# Reading the AlpA Helices: A Nanobody Interface, Swap by Swap

A single glutamate, sitting on a helix, gives this target site much of its character: an acidic side chain that two different loops of a nanobody can hold at once. The target is an AlpA family phage regulatory protein from *Agarivorans* sp. B2Z047, and the binder is a nanobody. Every structure and every outcome described here is computed; none has been measured in a laboratory.

Target sequence: MRFITLKEVLKKLSISRSALYLKIQTKQMPQPIKLGARRVAWLEHEIDEVIAILANGRSSDDIQRLVENQINTRKEMLIKMGLDQS

Starting nanobody: QVQLVESGGGLVQAGGSLRLACIASGRTDSTNGMAWFRQAPGKEREFVAAINLIVGIATYGESVKGRFTISRDNAKNTVYLQMNRLKPEDTAVYFCAASKLTIGPYNPESLFDFWGQGTQVTVSS

Backbone model:
């Protein structure tokens, strides 16, 4: 599991910052993980899955379901690691 | 790239149990989810159960909750479906499916790229 920066995400997707945040708002991309006051990162595998589903021409509904599943998996990882209570 | 083979189907009396297995082979190192779907004659294919292979969390269709259990083999790319308290309405062809995408509570058929040929389950009254 690897964090990547905003710059790396934009490069992987070949899109603008504003386009990325619009996709996040419309559930077409996972939201970032906050690392600090003004620091964010993405999980690289989550971005790569979105790229793969886009490359296969899947519907926006399928992309939304993938993103929802990714966010659910983040929550379940915290539970499995015993970090969900604090 | 991923091949799926189902086994364990057959004829069983209502109230009985069956255990289905799905063996995955080929390029399985990046498979993130496996699922069971079923199709009865004249009906649409129905989601039965899925397991997220990243975190090991299972999701079930409403009609099978509490009766069916999905699990995986620790050492092999095998997923099981334990079916208890079987009813005649459980009669269907059961398909194993796999995805390289993250699966979770929302598992439409379109998220699964690899499918087995299916195994028949018949529940007699």
């Amino acid at each position: 599991m690897r964090f990547i920066t905003l710059k790396e995400v934009l490069k992987k997707l070949s899109i603008s910052r504003s386009a990325l945040y619009l996709k996040i708002q419309t559930k077409q991309m996972p939201q970032p993980i906050k690392l600090g006051a003004r620091r964010v990162a993405w999980l690289e595998h989550e971005i790569d899955e979105v790229i793969a589903i886009l490359a296969n021409g899947r519907s926006s509904d399928d992309i939304q379901r993938l993103v929802e599943n990714q966010i659910n998996t983040r929550k379940e990882m915290l539970i499995k690691m015993g970090l969900d209570q604090s | 790239q991923v091949q799926l083979v189902e086994s364990g189907g057959g004829l069983v009396q209502a109230g009985g149990s069956l255990r289905l297995a799905c063996i995955a082979s080929g390029r399985t190192d990046s498979t993130n989810g496996m699922a069971w779907f079923r199709q009865a004659p004249g009906k649409e294919r129905e989601f039965v159960a899925a397991i997220n292979l990243i975190v090991g969390i299972a999701t079930y269709g409403e009609s099978v909750k509490g009766r069916f259990t999905i699990s995986r083999d620790n050492a092999k790319n095998t997923v099981y479906l334990q079916m208890n308290r079987l009813k005649p309405e459980d009669t269907a062809v059961y398909f194993c499916a796999a995805s390289k995408l993250t699966i979770g509570p929302y598992n439409p058929e379109s998220l699964f790229d690899f499918w087995g040929q299916g195994t028949q389950v018949t529940v007699s009254s």

Numbering simply runs along each chain as shown, not by an antibody scheme. The glutamate is target E49. In the starting model, N32 in the binder's CDR1 and T102 in its CDR3 both hydrogen-bond to it. CDR2 residues I54, V55 and I57 lie along target T73, E76, M77 and K80, while the rest of CDR3 runs past target R65, E68 and N69 towards R58, the one loop residue in a mostly helical site.

## 1. Positions 101, 104 and 106

Three CDR3 swaps come together: L to F at position 101, G to Y at 104 and Y to M at 106. L101 rests against target E49 and L66, G104 only grazes N69, and Y106 lies on R65 and E68 while its backbone hydrogen-bonds to N69.

The modelled interface deteriorates sharply, and the working design stays as it was. The nanobody now sits differently: F101 meets target N72, T73 and E76, Y104 reaches M1, H45, T73 and M77, and M106 has only slight contact with M77 and M81. Two added aromatic rings may need more room than the original placement allows.

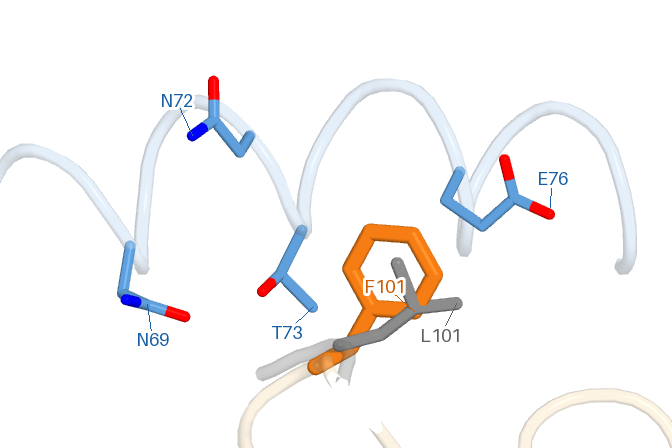
L101F, with the old binder laid onto the new pose: old side chain gray, new one orange, and target residues N69, N72, T73 and E76 blue. These views use one predicted model apiece and draw its polar contacts as dashes; the text follows the consensus of the predictions, so the two can differ.

## 2. Positions 101 and 105

This variant carries L to Q at position 101 and P to A at 105, both in CDR3. L101 covers target E49 and L66; P105 leans on N72.

The modelled interaction becomes far weaker, so neither swap is kept. The model finds no placement it can trust, leaving no new contacts to read. Q101 would set a polar side chain beside the greasy L66, a plausible part of the problem.

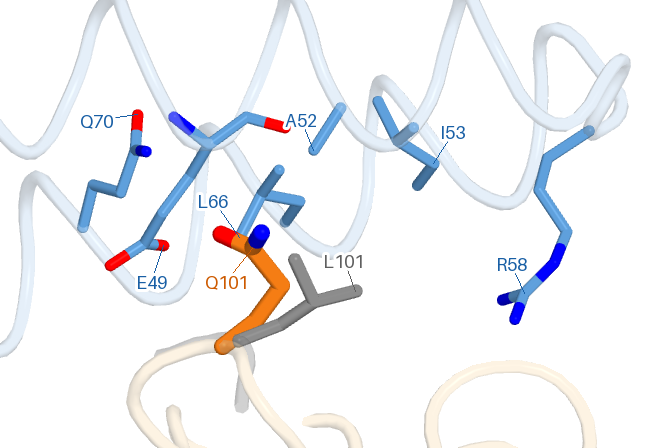
L101Q laid onto the earlier design's pose, with target residues E49, A52, I53, R58, L66 and Q70.

## 3. Positions 100, 106 and 110

The CDR3 swaps are K to W at position 100, Y to R at 106 and S to N at 110. K100 brushes target E49. Y106 covers R65 and E68, with a backbone hydrogen bond to N69. S110 bonds to R58 through its backbone and to D62 through its side chain.

The modelled interface improves, and all three swaps enter the working design. N110 keeps both of S110's hydrogen bonds, but W100 still only brushes E49, and R106 has just light contact with R65. P105 and L111 also lose their contacts with N72 and D62. The listed contacts don't explain the gain.

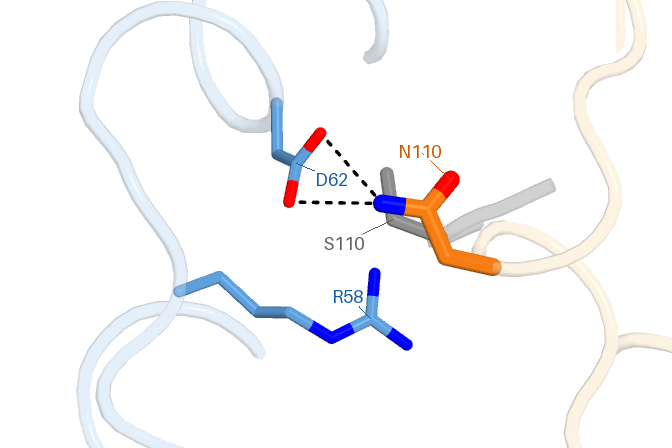
S110N beside target residues R58 and D62.

## 4. Positions 101 and 111

Here L becomes V at position 101 and L becomes S at 111. L101 sits against target E49 and L66, while L111, near the end of CDR3, lightly touches R58 and N69.

The modelled interaction gets stronger, and both swaps are carried forward. V101 keeps the contacts with E49 and L66, and S111 hydrogen-bonds to R65. I54 now also meets M77, and R106 settles against R65, though D113 loses its salt bridge with R58. A small polar side chain probably suits the charged R65 better than leucine did.

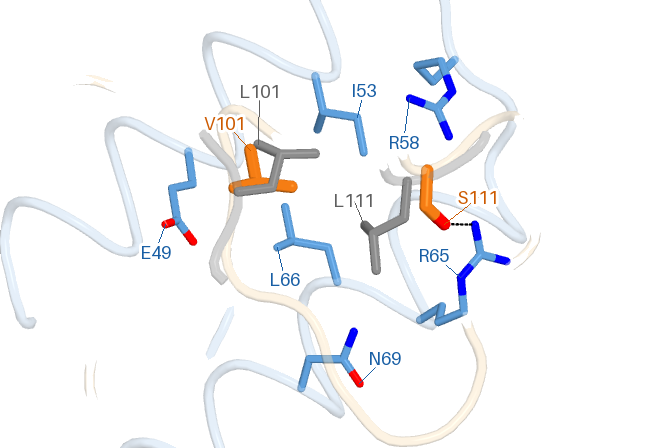
L101V and L111S, with target residues E49, I53, R58, R65, L66 and N69.

## 5. Positions 105 and 106

Two phenylalanines arrive side by side: P to F at position 105 and R to F at 106. P105 makes slight contact with target N69. R106 forms a salt bridge with E68 while lying against R65, a neighbour of like charge.

The modelled interface is far worse, and the working design is unchanged. No dependable placement emerges. F106 has no charge with which to answer E68, which may account for part of the loss.

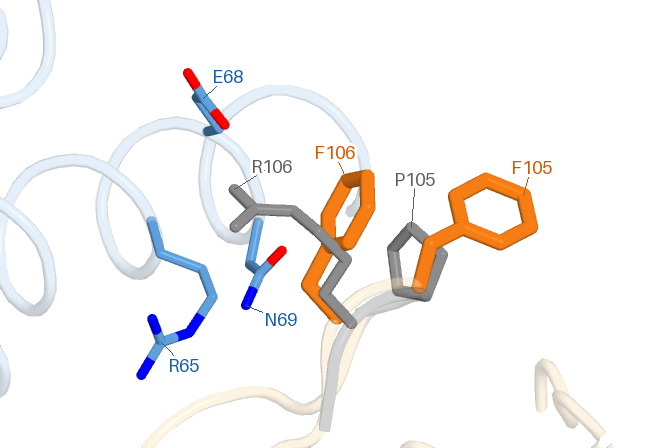
R106F and P105F laid onto the earlier design's pose, with target residues R65, E68 and N69.

## 6. Positions 52, 101 and 102

The swaps are N to H at position 52 in CDR2, plus V to N at 101 and T to F at 102 in CDR3. N52 hydrogen-bonds to target T73, and V101 covers E49 and L66. T102 is the busiest: its backbone bonds to E49 and N69, its side chain bonds to E49, and it lies against N69, Q70 and T73.

Predicted binding weakens greatly, and nothing is carried forward. The model offers no reliable pose. F102 lacks the hydroxyl that T102 uses on E49, a likely contributor among three simultaneous changes.

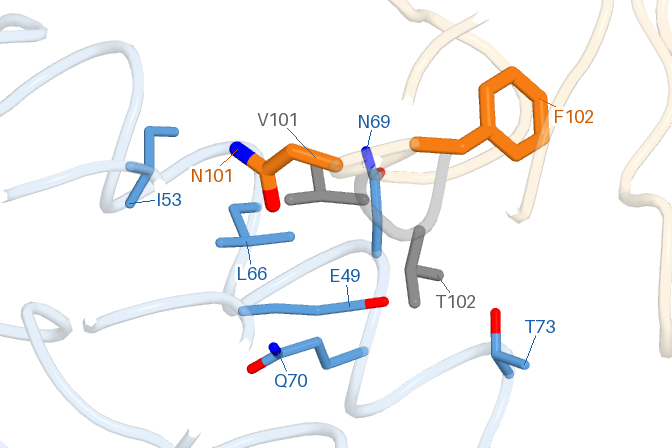
T102F and V101N laid onto the earlier design's pose, with target residues E49, I53, L66, N69, Q70 and T73.

## 7. Positions 102 and 105

T102, with its hydrogen bonds to target E49 and N69, becomes Y, and P105, which lightly touches N69, becomes G.

The modelled interaction is much weaker, and the working design stands. Again the pose is too uncertain to interpret. Tyrosine does keep a hydroxyl, so its far greater size is the more likely difficulty at 102, though the glycine may matter too.

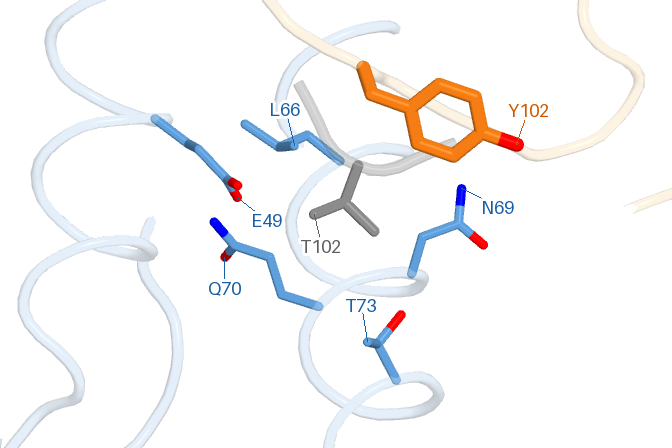
T102Y near target residues E49, L66, N69, Q70 and T73.

## 8. Positions 52, 104 and 106

This variant combines N to P at position 52, G to Y at 104 and R to D at 106. N52 bonds to target T73, G104 just reaches N69, and R106 pairs with E68 beside R65.

The modelled interface deteriorates badly, and all three swaps are dropped. No trustworthy placement results. D106 would bring a negative charge towards the negative E68, replacing attraction with repulsion.

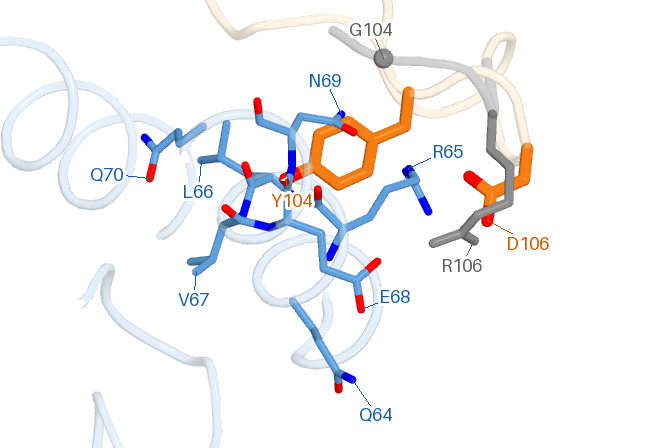
G104Y and R106D laid onto the earlier design's pose, with target residues Q64, R65, L66, V67, E68, N69 and Q70.

## 9. Positions 100 and 102

W becomes Y at position 100, and T becomes S at 102. W100 has light contact with target E49 and N56; T102 bonds to E49 and N69 and lies against N69, Q70 and T73.

The modelled interaction weakens severely, so the working design remains. Y100 rests more firmly on N56, and S102 keeps both bonds to E49, but it loses the rest of T102's contacts. In CDR2, N52 loses its bond to T73, and I54 leaves T73 and M77 for H45. Serine lacks threonine's methyl group, which may leave this spot underfilled.

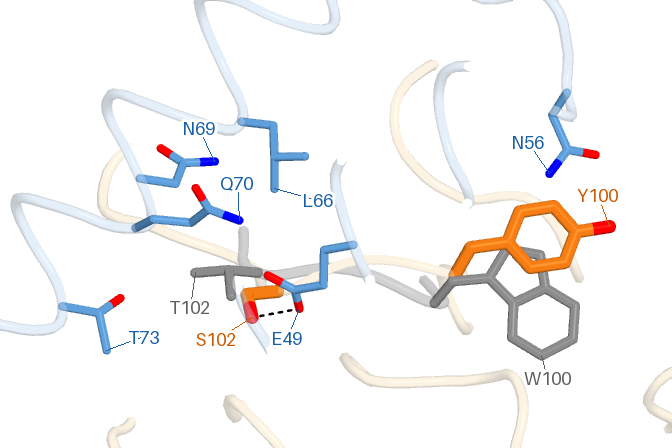
T102S and W100Y, with target residues E49, N56, L66, N69, Q70 and T73.

## 10. Positions 101 and 104

The swaps are V to T at position 101 and G to N at 104. V101 covers target E49 and L66, and G104 grazes N69.

The modelled interface is far poorer, and neither swap is retained. No pose can be relied on. Threonine is close to valine in size but more polar, so polarity beside L66 may be what hurts, unless N104 is responsible.

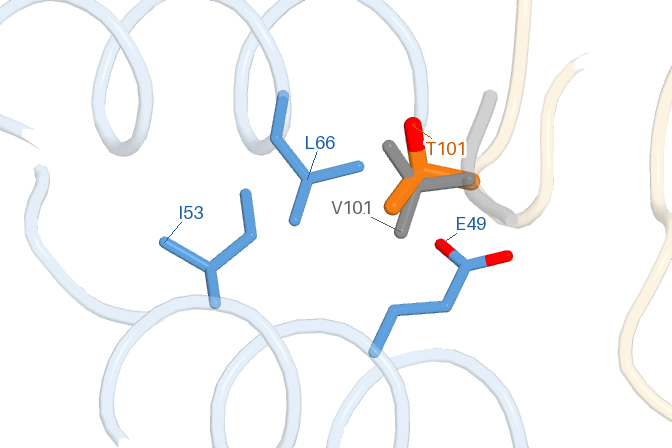
V101T near target residues E49, I53 and L66.

## 11. Positions 52 and 106

N becomes Y at position 52, and R becomes H at 106. N52 hydrogen-bonds to target T73; R106 bridges to E68 and lies along R65.

Modelled binding becomes much weaker, and the working design is kept. The model commits to no clear placement. Histidine is usually mostly uncharged near neutral pH, so it is a less dependable partner for E68, while Y52 is much bulkier than asparagine. The two effects can't be separated.

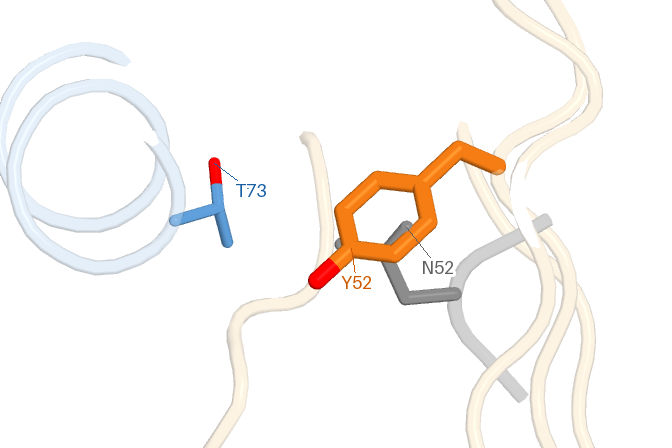
N52Y beside target residue T73.

## 12. Positions 102 and 110

T to S at position 102 is paired with N to D at 110. T102 holds target E49 and N69, and N110 bonds to R58 through its backbone.

The modelled interface deteriorates sharply, and both swaps are set aside. S102 again keeps only its E49 bonds, N52 loses T73, and I54 shifts from T73 and M77 to H45. I57 gains M77 and V101 gains I53, without rescuing the result. D110 only skims R58 and R65, so opposite charge alone doesn't secure a firm contact here.

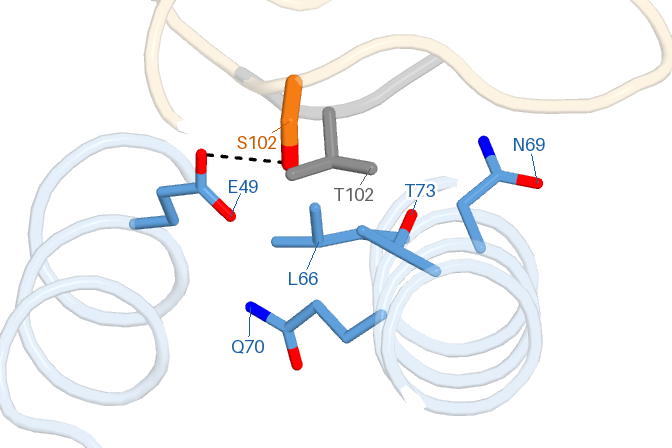
T102S near target residues E49, L66, N69, Q70 and T73.

## 13. Positions 101 and 103

V becomes L at position 101, and I becomes F at 103. V101 sits on target E49 and L66; I103 lightly touches N69 and T73.

The modelled interaction is far weaker, and the working design doesn't change. There is no reliable pose. Leucine held position 101 in the starting model, so the larger F103 is a reasonable suspect, though not an isolated one.

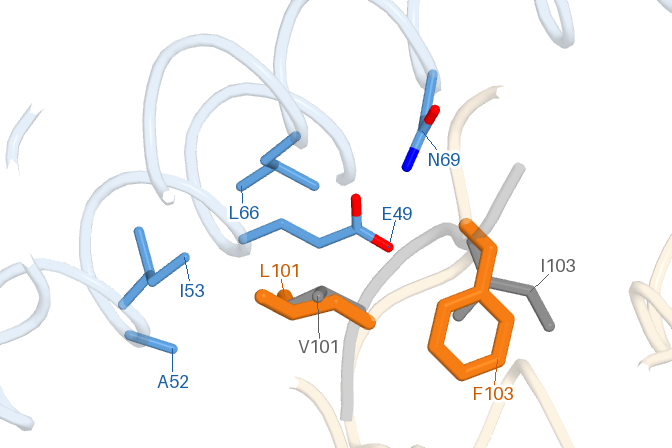
V101L and I103F laid onto the earlier design's pose, with target residues E49, A52, I53, L66 and N69.

## 14. Positions 108, 110 and 111

Late CDR3 takes P to A at position 108, N to T at 110 and S to A at 111. P108 lies against target R65, N110's backbone bonds to R58, and S111 hydrogen-bonds to R65.

The modelled interface becomes much worse, and none of the swaps is adopted. A108 and A111 hold no lasting target contact, T110 just meets R58, and R106 comes away from R65. V55 gains a backbone hydrogen bond to K80. Alanine has no hydroxyl to replace S111's bond, which probably loosens the grip on R65.

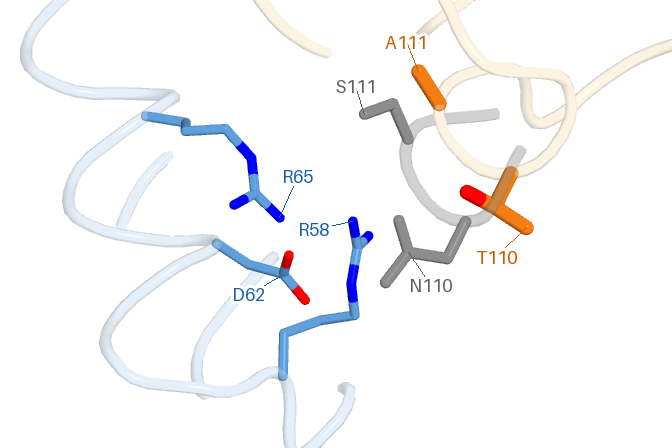
N110T and S111A, with target residues R58, D62 and R65.

## 15. Positions 55, 101 and 102

The swaps are V to Y at position 55 in CDR2, V to I at 101 and T to V at 102. V55 lies on target T73, E76 and M77, V101 on E49 and L66, and T102 holds E49 and N69.

Predicted binding falls steeply, and the working design carries on unaltered. The placement is unresolved. V102 resembles threonine in shape but can't make its side-chain hydrogen bond to E49, a likely cost alongside the bulk of Y55.

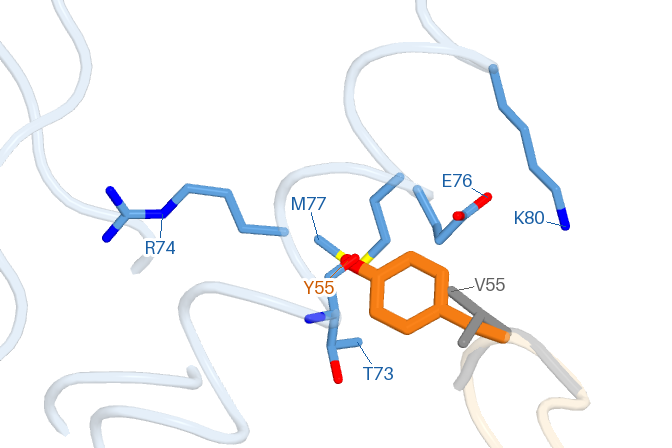
V55Y laid onto the earlier design's pose, with target residues T73, R74, E76, M77 and K80.

## 16. Positions 54, 110 and 111

I becomes F at position 54 in CDR2, while N becomes S at 110 and S becomes L at 111. I54 rests on target T73 and M77, N110's backbone bonds to R58, and S111 bonds to R65.

The modelled interaction weakens markedly, and all three swaps are left out. F54 spreads over M1, M77 and K80; S110 bonds to R58 and D62; L111 lies against D62. V101 gains I53, and P105 gains N69 and N72. Yet N52, I54, V55 and T102 all lose T73, perhaps because the larger F54 disturbs the fit there.

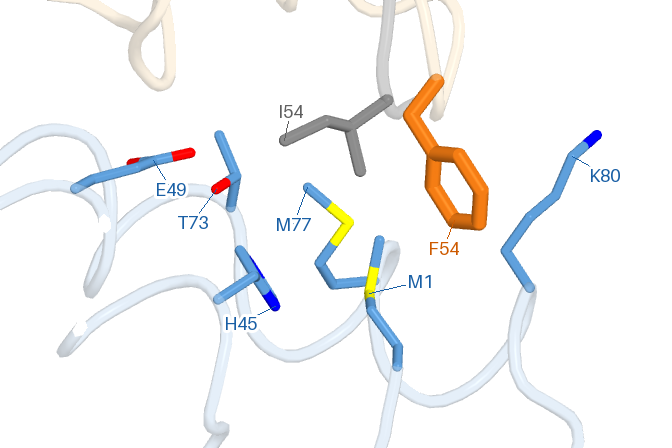
I54F near target residues M1, H45, E49, T73, M77 and K80.

## 17. Positions 103 and 110

The swaps are I to F at position 103 and N to D at 110. I103 has slight contact with target N69 and T73, and N110's backbone bonds to R58.

The modelled interface is far worse, and the working design stands. No pose is firm enough to read. D110 should attract the nearby arginines, so charge offers no simple explanation; the contacts leave the cause open.

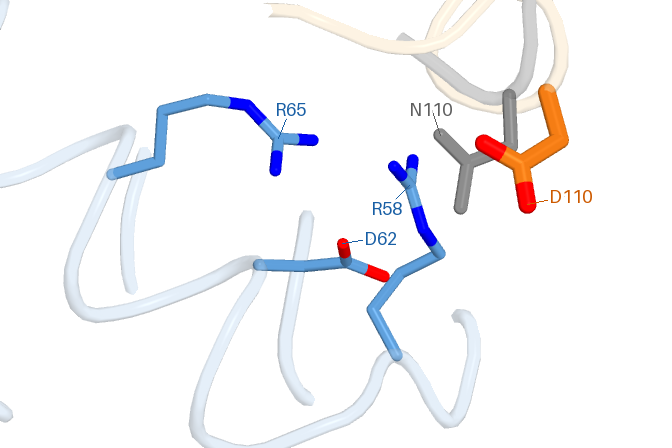
N110D laid onto the earlier design's pose, with target residues R58, D62 and R65.

## The final design

The overall best is the variant from the fourth trial. It differs from the start by W100, V101, R106, N110 and S111, and its modelled interface is better than the starting one.

Final nanobody: QVQLVESGGGLVQAGGSLRLACIASGRTDSTNGMAWFRQAPGKEREFVAAINLIVGIATYGESVKGRFTISRDNAKNTVYLQMNRLKPEDTAVYFCAASWVTIGPRNPENSFDFWGQGTQVTVSS

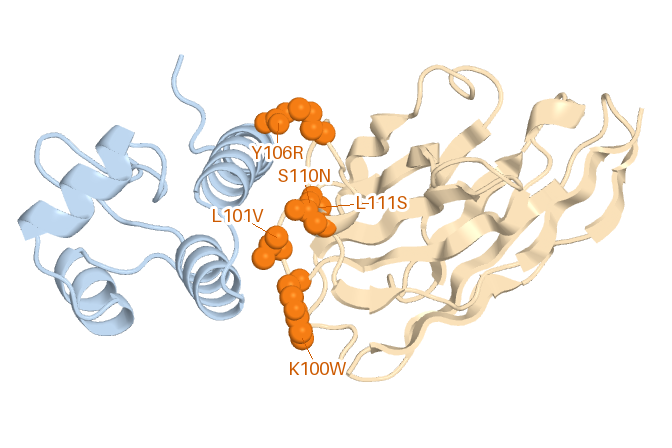
The whole final complex, with the target pale blue, the binder pale orange and the side chains that differ from the start shown as orange spheres.

## What this target wants from a binder

The predictions favor a compact, branched, hydroxyl-bearing residue at 102, where T102 holds target E49 and N69. Phenylalanine, tyrosine, serine and valine all appear there in much weaker variants, though always with other swaps. Next door, 101 favors a modest hydrophobic side chain against L66: leucine and valine both serve, while variants with polar or aromatic residues fare badly. Isoleucine remains unjudged, since it came with two other changes.

At 106, a positive charge suits E68, even with R65 close by; the neutral, acidic and histidine replacements all sit in poor variants. At 111, a small side chain that can hydrogen-bond suits R65 better than alanine or leucine appears to. N110 works through its backbone bond to R58, and aspartate, threonine and serine bring no predicted gain there.

In CDR2, the predictions favor keeping N52 for its bond to T73, and the medium-sized hydrophobics I54 and V55 along T73 and M77. Extra bulk is the thing to avoid, at these positions and probably at 103 and 104. Because nearly every lesson comes from combined swaps, each is best treated as a lead to test one change at a time.